# A minibinder meets a tetratricopeptide repeat protein

Let's begin with a helical minibinder of 74 residues, lying with its third helix along a tetratricopeptide repeat protein from Lysinibacillus.

Here is the starting design: MSPRLRLFLEGSRRRMERHRRAGGDRVEDLMREAEELDREIREAAARGDRREVRYLVYRLMAVMAQIQYTIRNM

And here is the target: MLKNLEQLILSGNFKDAEALYHKIDFQQFHDQLISIAYDNSNILYYTFLHYLLIKEESVELHNLAFSLFVNALTPIEGAYHCALFHAERLVALTNEQDPETLEHLLFLSEVPDKLVSNEKALETCHKILALDPGNKYAKETFKKLAKKK

Co-folded model of the target and the binder:
Amino acid sequence: MLKNLEQLILSGNFKDAEALYHKIDFQQFHDQLISIAYDNSNILYYTFLHYLLIKEESVELHNLAFSLFVNALTPIEGAYHCALFHAERLVALTNEQDPETLEHLLFLSEVPDKLVSNEKALETCHKILALDPGNKYAKETFKKLAKKK
Amino acid sequence: MSPRLRLFLEGSRRRMERHRRAGGDRVEDLMREAEELDREIREAAARGDRREVRYLVYRLMAVMAQIQYTIRNM
């Protein structure tokens, strides 16, 4: 299964890759895609996700795309900008009501590329804590940013 | 060590070796921090502390981003 999915994507056979995607549960697909992308940082793995997203947009696929860019595809120039695109789309699709998608913006405020401002990160912390008062990432981010000028 | 962190560190070391720059000590410190975070994540996961796991994973991802940035600017 793992090698077959990889071979189909790398040869551009998205039709057959999609057929396989529909035969396995999403978590299995997610784990397989991340694993093969760590072995070889190829943009085709994202291009396949984009192919799927065009046909049927979903929070799950946007989350996987975000994960792909911040984990396996980070060697590709512009990866964190691509991750930001998906993170912002996720926040919109969930109407800012999902603390886990909002956490993506906190992470992007910490990467050296400075993609999310400290101001936006603080606003995001407030939104997260209103939804999930025990959220440790938001609490720690707020403390860190409150100490900076 | 998680398989994903191992692949990342191996790749980072290959890239660092190709550049052969004086910044290697800083990157080595960051790599040690990543390994400690990975250990802490495994310990938090073993006790079922999902909030801590999520936080530490973001911490690890940030350290990995810093490693890549530092190597890129060596």
């Amino acid at each position: 299964m793992l090698k077959n999915l990889e071979q189909l994507i790398l040869s551009g056979n998205f039709k057959d890759a999609e057929a396989l995607y529909h035969k396995i549960d999403f978590q299995q697909f997610h784990d397989q895609l991340i694993s093969i992308a760590y072995d070889n940082s190829n943009i085709l793995y994202y291009t396949f996700l984009h192919y799927l997203l065009i046909k049927e947009e979903s929070v799950e696929l946007h989350n996987l795309a975000f994960s792909l860019f911040v984990n396996a595809l980070t060697p590709i120039e512009g990866a964190y900008h691509c991750a930001l695109f998906h993170a912002e789309r996720l926040v919109a699709l969930t109407n800012e009501q999902d603390p886990e998608t909002l956490e993506h913006l906190l992470f992007l405020s910490e990467v050296p590329d400075k993609l999310v401002s400290n101001e936006k990160a603080l606003e995001t912390c407030h939104k997260i804590l209103a939804l999930d008062p025990g959220n440790k990432y938001a609490k720690e981010t707020f403390k860190k940013l409150a100490k900076k000028k | 060590m998680s398989p994903r962190l191992r692949l990342f560190l191996e790749g980072s070391r290959r890239r660092m070796e190709r550049h052969r720059r004086a910044g290697g000590d800083r990157v080595e410190d960051l790599m040690r921090e990543a390994e400690e975070l990975d250990r802490e994540i495994r310990e938090a996961a073993a006790r079922g502390d999902r909030r801590e796991v999520r936080y530490l994973v973001y911490r690890l991802m940030a350290v990995m981003a810093q490693i890549q940035y530092t190597i890129r600017n060596m």

At one end of helix 3, binder R51, E52 and R54 form salt bridges with the target. In the middle, binder Y55, Y58 and M61 rest on a surface that includes target Y137 and F107. At the far end, binder A65, Q68 and Y69 reach target Y80 and the loops around T74 and P112. From helix 1, binder R4 touches target Y38.

All the structures here are computed, and every verdict on binding comes from a prediction of the interface, with nothing measured. Each candidate is made from the best design so far, which we call the baseline, and is compared with it.

## Along helix 3

We start with E52Y. The binder's glutamate lies against target K136 and forms a salt bridge with it. This mutation is predicted to destabilize the complex, so we keep the starting design. Tyrosine still touches the lysine, without the charge pairing, and a bulky ring may simply be a poor fit at this polar spot.

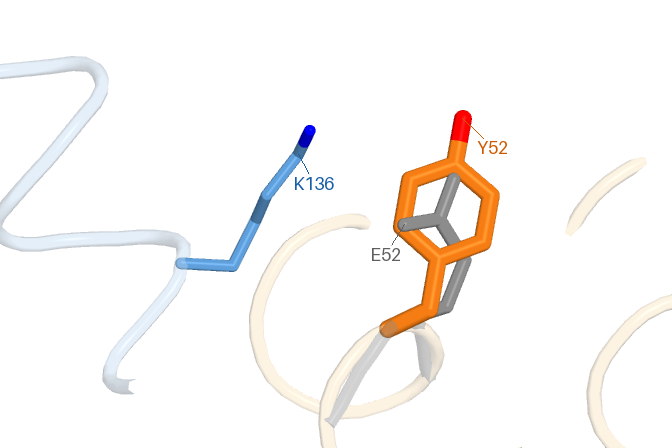
E52Y beside target K136, with the old side chain in gray, the new one in orange and the target in blue. These views use one predicted model apiece and draw its polar contacts as dashes; the description keeps to bonds found in a majority of the models.

Next come R54L, Y55F and Y58F together. Binder R54 pairs with target E100 and E103, while Y55 rests on target K136, Y137 and E140. Binder Y58 lies against target E103, F107 and Y137 and hydrogen bonds to target H104. By the model, this candidate is far less likely to bind, and we drop it. It cannot be placed reliably, so we have no new contacts to inspect. Removing a charge and both hydroxyls plausibly mismatches this polar surface, but we cannot apportion the blame.

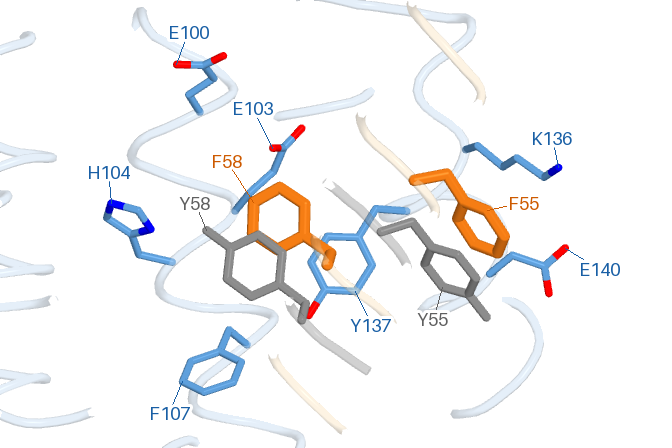
Y58F and Y55F among target E103, H104, F107, K136, Y137 and E140.

Now consider P3R, E52D and R59Q. Of the old residues, only E52 has a steady partner, target K136. The modelled interface improves, and all three mutations enter the baseline. Binder D52 keeps the salt bridge, Q59 hydrogen bonds to target E110, and R3 grazes target D39. Binder Q66 also settles against target P112. The added contacts may explain the gain, though no mutation is tested alone.

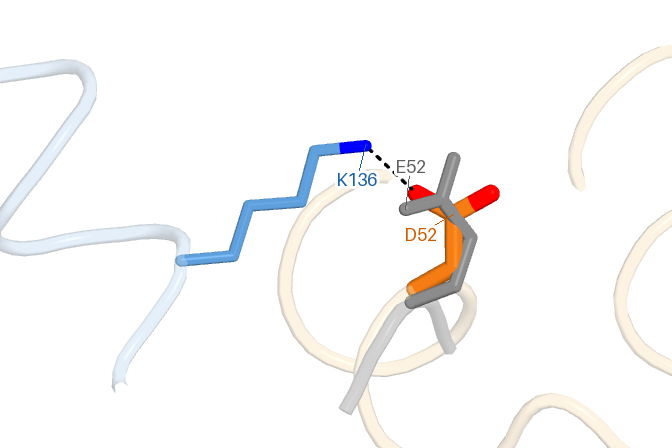
E52D next to target K136.

The following candidate pairs R3K with A65S. The arginine only brushes target D39, and the alanine sits against target Y80 and V111. It comes out behind in the prediction and is set aside. Binder K3 finds no lasting partner, while S65 keeps the alanine's neighbors. A hydroxyl may be unwelcome on that nonpolar patch, although the lysine could also contribute.

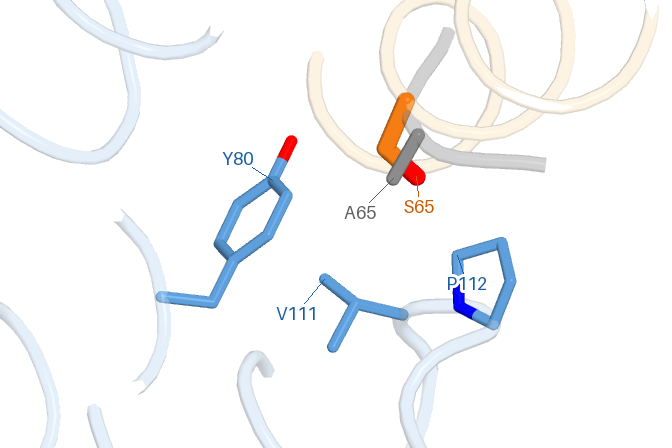
A65S with target Y80, V111 and P112.

What about A62V with Q68E? Binder A62 hardly reaches target F107 and E110, and Q68 rests on target T74, hydrogen bonding to its backbone. The pair is predicted to stabilize the complex, and we carry both forward. Valine now packs against target F107 and E110, while glutamate stays on target T74 without the backbone bond. Binder R4 gains target I34, and M61 loses target V70. Better filling of the space beside target F107 is a reasonable guess, but the glutamate's share is unknown.

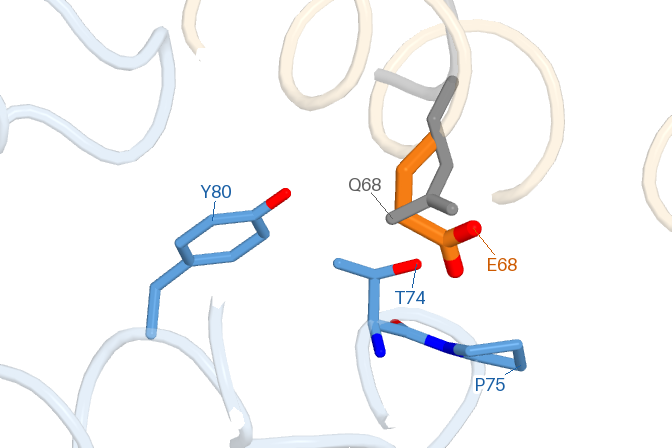
Q68E near target T74, P75 and Y80.

## Around target F107 and E103

We turn to Y58M, Q59L and M61Y. Binder Y58 spans target E103, H104, F107 and Y137, Q59 hydrogen bonds to target E110, and M61 leans on target F107. The modelled interface deteriorates sharply, so the baseline stands. Binder M58 retains only target Y137, and L59 has no stable contact. Binder Y61 touches target N71 and F107, and R72 gains a salt bridge to target D113. Losing the ring and hydrogen bond at position 58 is a likely cost, though it is entangled with the other changes.

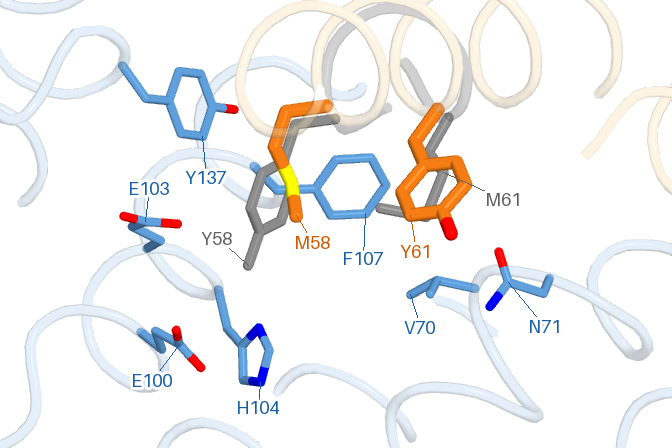
Y58M and M61Y with target V70, N71, E103, H104, F107 and Y137.

R54Q changes just one residue, the arginine that lies against target E100 and E103 and forms salt bridges with them. It is predicted to impair binding severely, and we keep the arginine. Glutamine manages a hydrogen bond to target E103, and elsewhere binder R4 leaves target I34. The inference is that removing a positive charge from this acidic region is costly when nothing makes up for it.

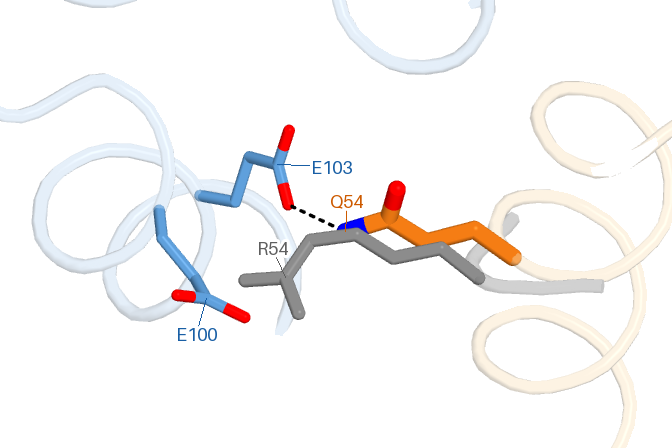
R54Q facing target E100 and E103.

## Helix 1 and the faces of helix 3

On helix 1, H19F replaces a histidine that makes no steady contact with the target. This candidate comes out far ahead in the prediction and becomes the baseline. The phenylalanine has no steady target contact either, yet its helix now sits differently. Binder R4 trades target I34 and Y38 for H30, L7 meets target D31, and F8 meets target N71. Binder Q59 loses its bond to target E110. Perhaps phenylalanine alters the binder's internal packing and so repositions helix 1, but direct contacts cannot establish that.

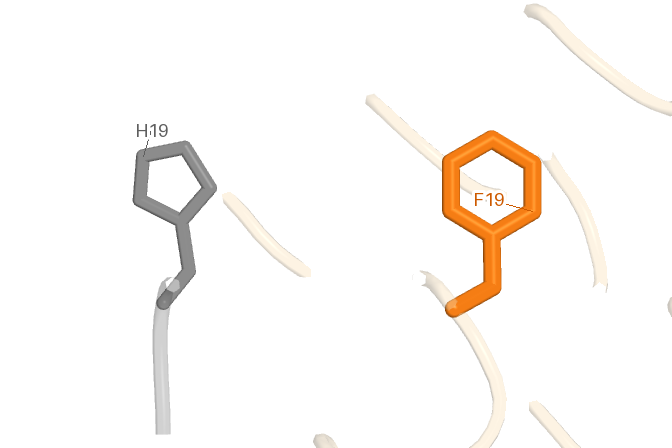
H19F, with the old binder laid onto the new pose and no target residue close enough to draw.

Back on helix 3, R54K replaces the arginine paired with target E100 and E103. Predicted binding is essentially unchanged, and the baseline stays. Lysine keeps the packing and salt bridge with target E103 only. Farther along, binder E68 exchanges a hydrogen bond to target Y80 for packing on target T74, and Y69 reaches target D113. Set beside the glutamine result, this suggests that charge matters more here than arginine's particular shape.

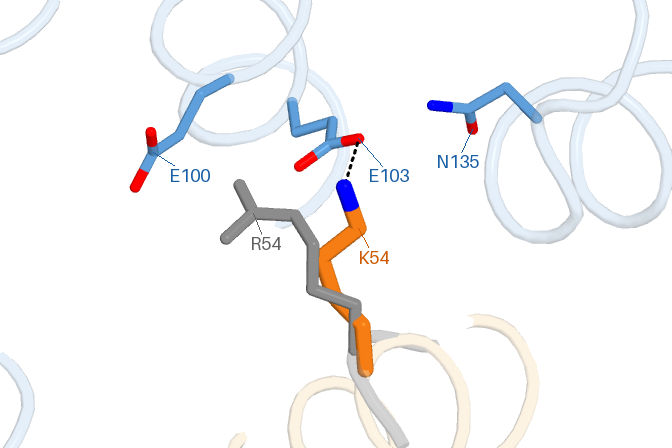
R54K with target E100, E103 and N135.

R3Y and M61I involve both helices. In this baseline, binder R3 forms a salt bridge with target D31, and M61 touches target V70 and F107. The model makes this candidate less likely to bind, so neither mutation stays. Tyrosine touches target D31 without pairing charges, and isoleucine reaches only target F107. Binder L7 gains target S35, and Q59 bonds to target E110 again. The lost charge, the shorter branched side chain, or both could be responsible.

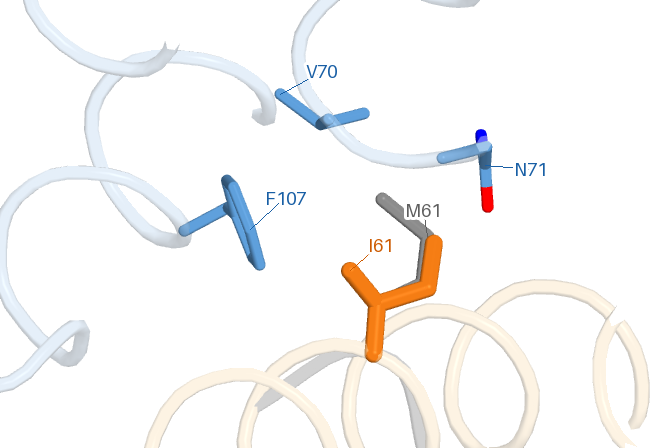
M61I beside target V70, N71 and F107.

Now take R54N with Y55R. The old arginine pairs with target E100 and E103, and the old tyrosine lies across target K136, Y137 and E140. The candidate comes out about level in the prediction and is not adopted. Binder N54 hydrogen bonds to target E103, while R55 keeps the tyrosine's neighbors and adds a salt bridge to target E140. Binder Q59 also bonds to that glutamate, and target K136 switches its salt bridge from binder D52 to D49. The new arginine may compensate for the one removed, though neither mutation is isolated.

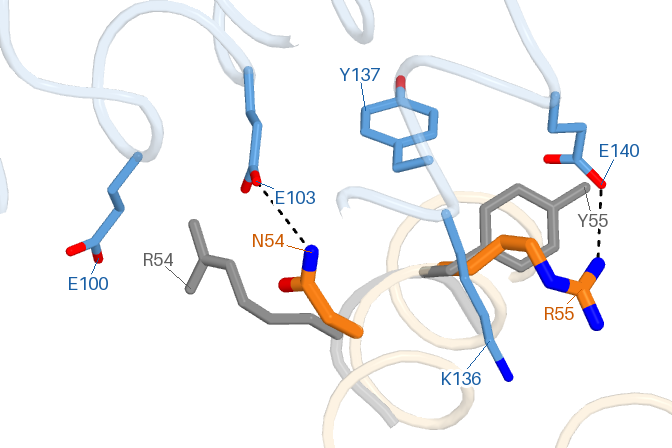
Y55R and R54N among target E100, E103, K136, Y137 and E140.

## Around the rim

Here we have G11Q and Y69Q. Binder G11 just skims target Y38, and Y69 lies on target P112. The modelled interface is about as good as before, leaving the baseline in place. The glutamines pack against those same partners, and binder Q59 bonds to target E110. Meanwhile binder L7 loses target D31, F8 loses target N71, and R15 loses its bond to that asparagine's backbone. Gains and losses may roughly cancel.

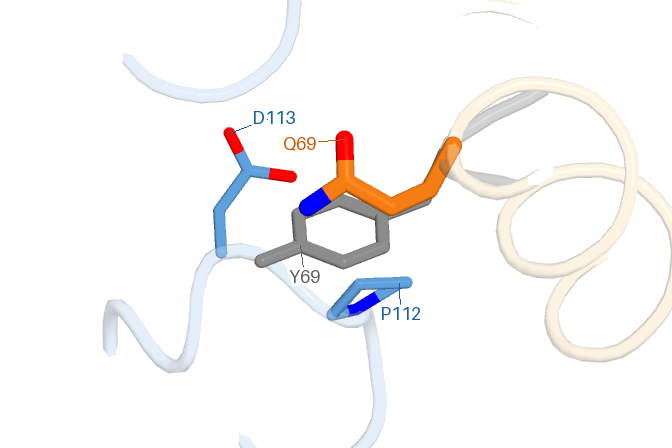
Y69Q next to target P112 and D113.

R51D reverses a charge. The arginine forms a salt bridge with target D132 and hydrogen bonds to the backbone of target G134. By the model, this candidate is about as likely to bind as the baseline, which we retain. Aspartate makes no lasting contact, while binder E68 gains packing on target T74. Convincing as the arginine's interactions look, they apparently contribute little, perhaps because water competes for them at the edge.

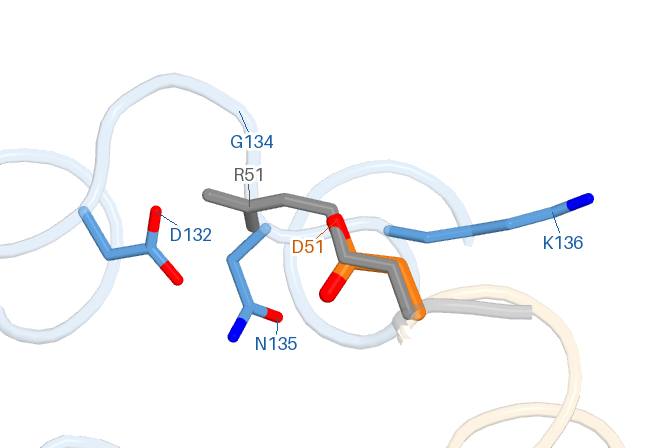
R51D with target D132, G134, N135 and K136.

With G11L and Y69S, we revisit the glycine near target Y38 and the tyrosine on target P112. The prediction hardly moves, and the baseline holds. Leucine packs against target Y38, and serine still touches target P112. Binder Q59 bonds to target E110, but F8 loses target N71 and E68 loses its bond to target Y80. Both mutated positions seem tolerant, at least in the pairs tried.

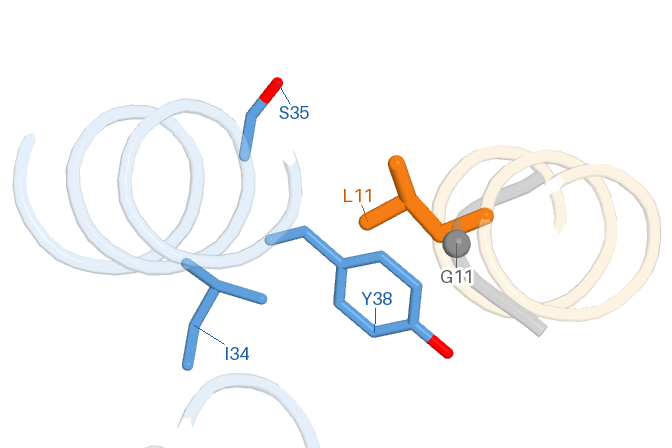
G11L near target I34, S35 and Y38.

Then come R3A and F8G. Binder R3 pairs with target D31, and F8 rests on target N71. Together they are predicted to destabilize the complex greatly, and we discard them. Alanine only grazes target Q27, glycine scarcely reaches target N71, and binder L7 loses target D31. Contacts also shift at binder Q59 and E68. Helix 1 probably loses some of its hold, and glycine may loosen the helix itself, but the two mutations cannot be separated.

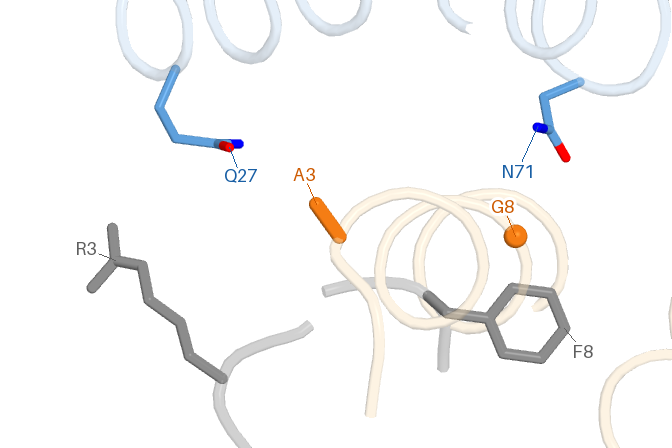
F8G and R3A with target Q27 and N71, the old binder laid onto the new pose.

D52G removes the aspartate that forms a salt bridge with target K136. Predicted binding stays about the same, and we keep the aspartate. Glycine makes only glancing contact with the lysine, so the bridge appears dispensable in this baseline. That suggests the earlier tyrosine's problem is its bulk, although the surrounding design differs.

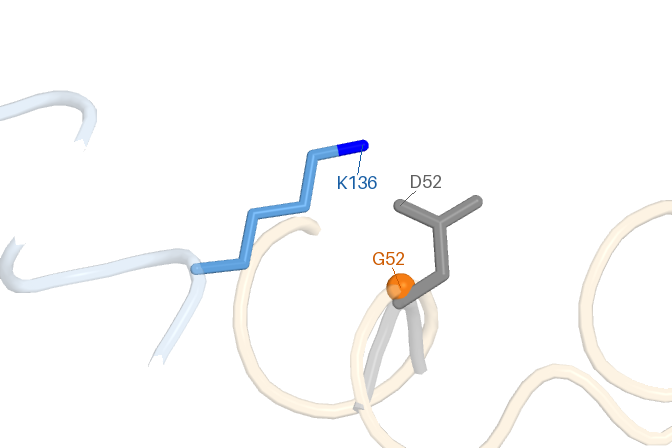
D52G beside target K136.

## The interface as a whole

The best design carries P3R, H19F, E52D, R59Q, A62V and Q68E, and the model finds it far more likely to bind than the starting design.

Its sequence is: MSRRLRLFLEGSRRRMERFRRAGGDRVEDLMREAEELDREIREAAARGDRRDVRYLVYQLMVVMAQIEYTIRNM

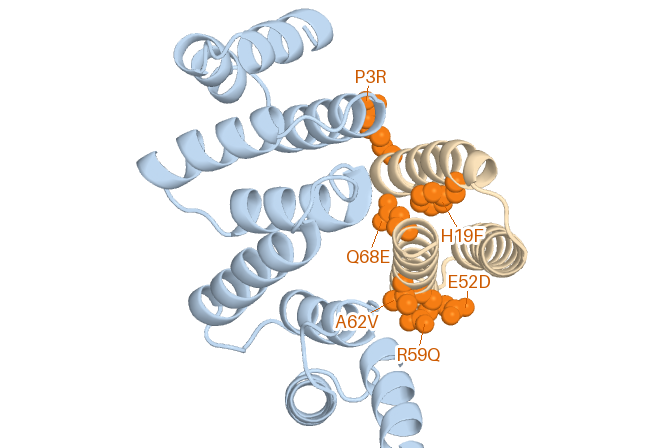
The final complex, with the target in pale blue, the binder in pale orange and the side chains that differ from the start as orange spheres.

So what does this target want? On helix 3, the predictions favor a positive charge facing the acidic surface around target E100 and E103. Arginine or lysine at binder position 54 serves, and arginine at 55 may substitute. In the center they favor binder Y58, with its ring against target F107 and Y137 and a hydrogen bond to target H104, followed by nonpolar M61, V62 and A65. These central preferences rest on combined mutations.

On helix 1, the predictions favor phenylalanine at binder position 19, the clearest single gain even though it has no steady target contact. They also favor keeping binder R3 against target D31 and F8 against target N71. Binder positions 11, 51 and 69 appear more forgiving.

The predictions argue against tyrosine at binder position 52, an uncompensated loss of charge at 54, and cutting back positions 3 and 8 together. With less certainty, they also discourage replacing binder Y58 or putting a polar side chain at position 65, against target Y80 and V111.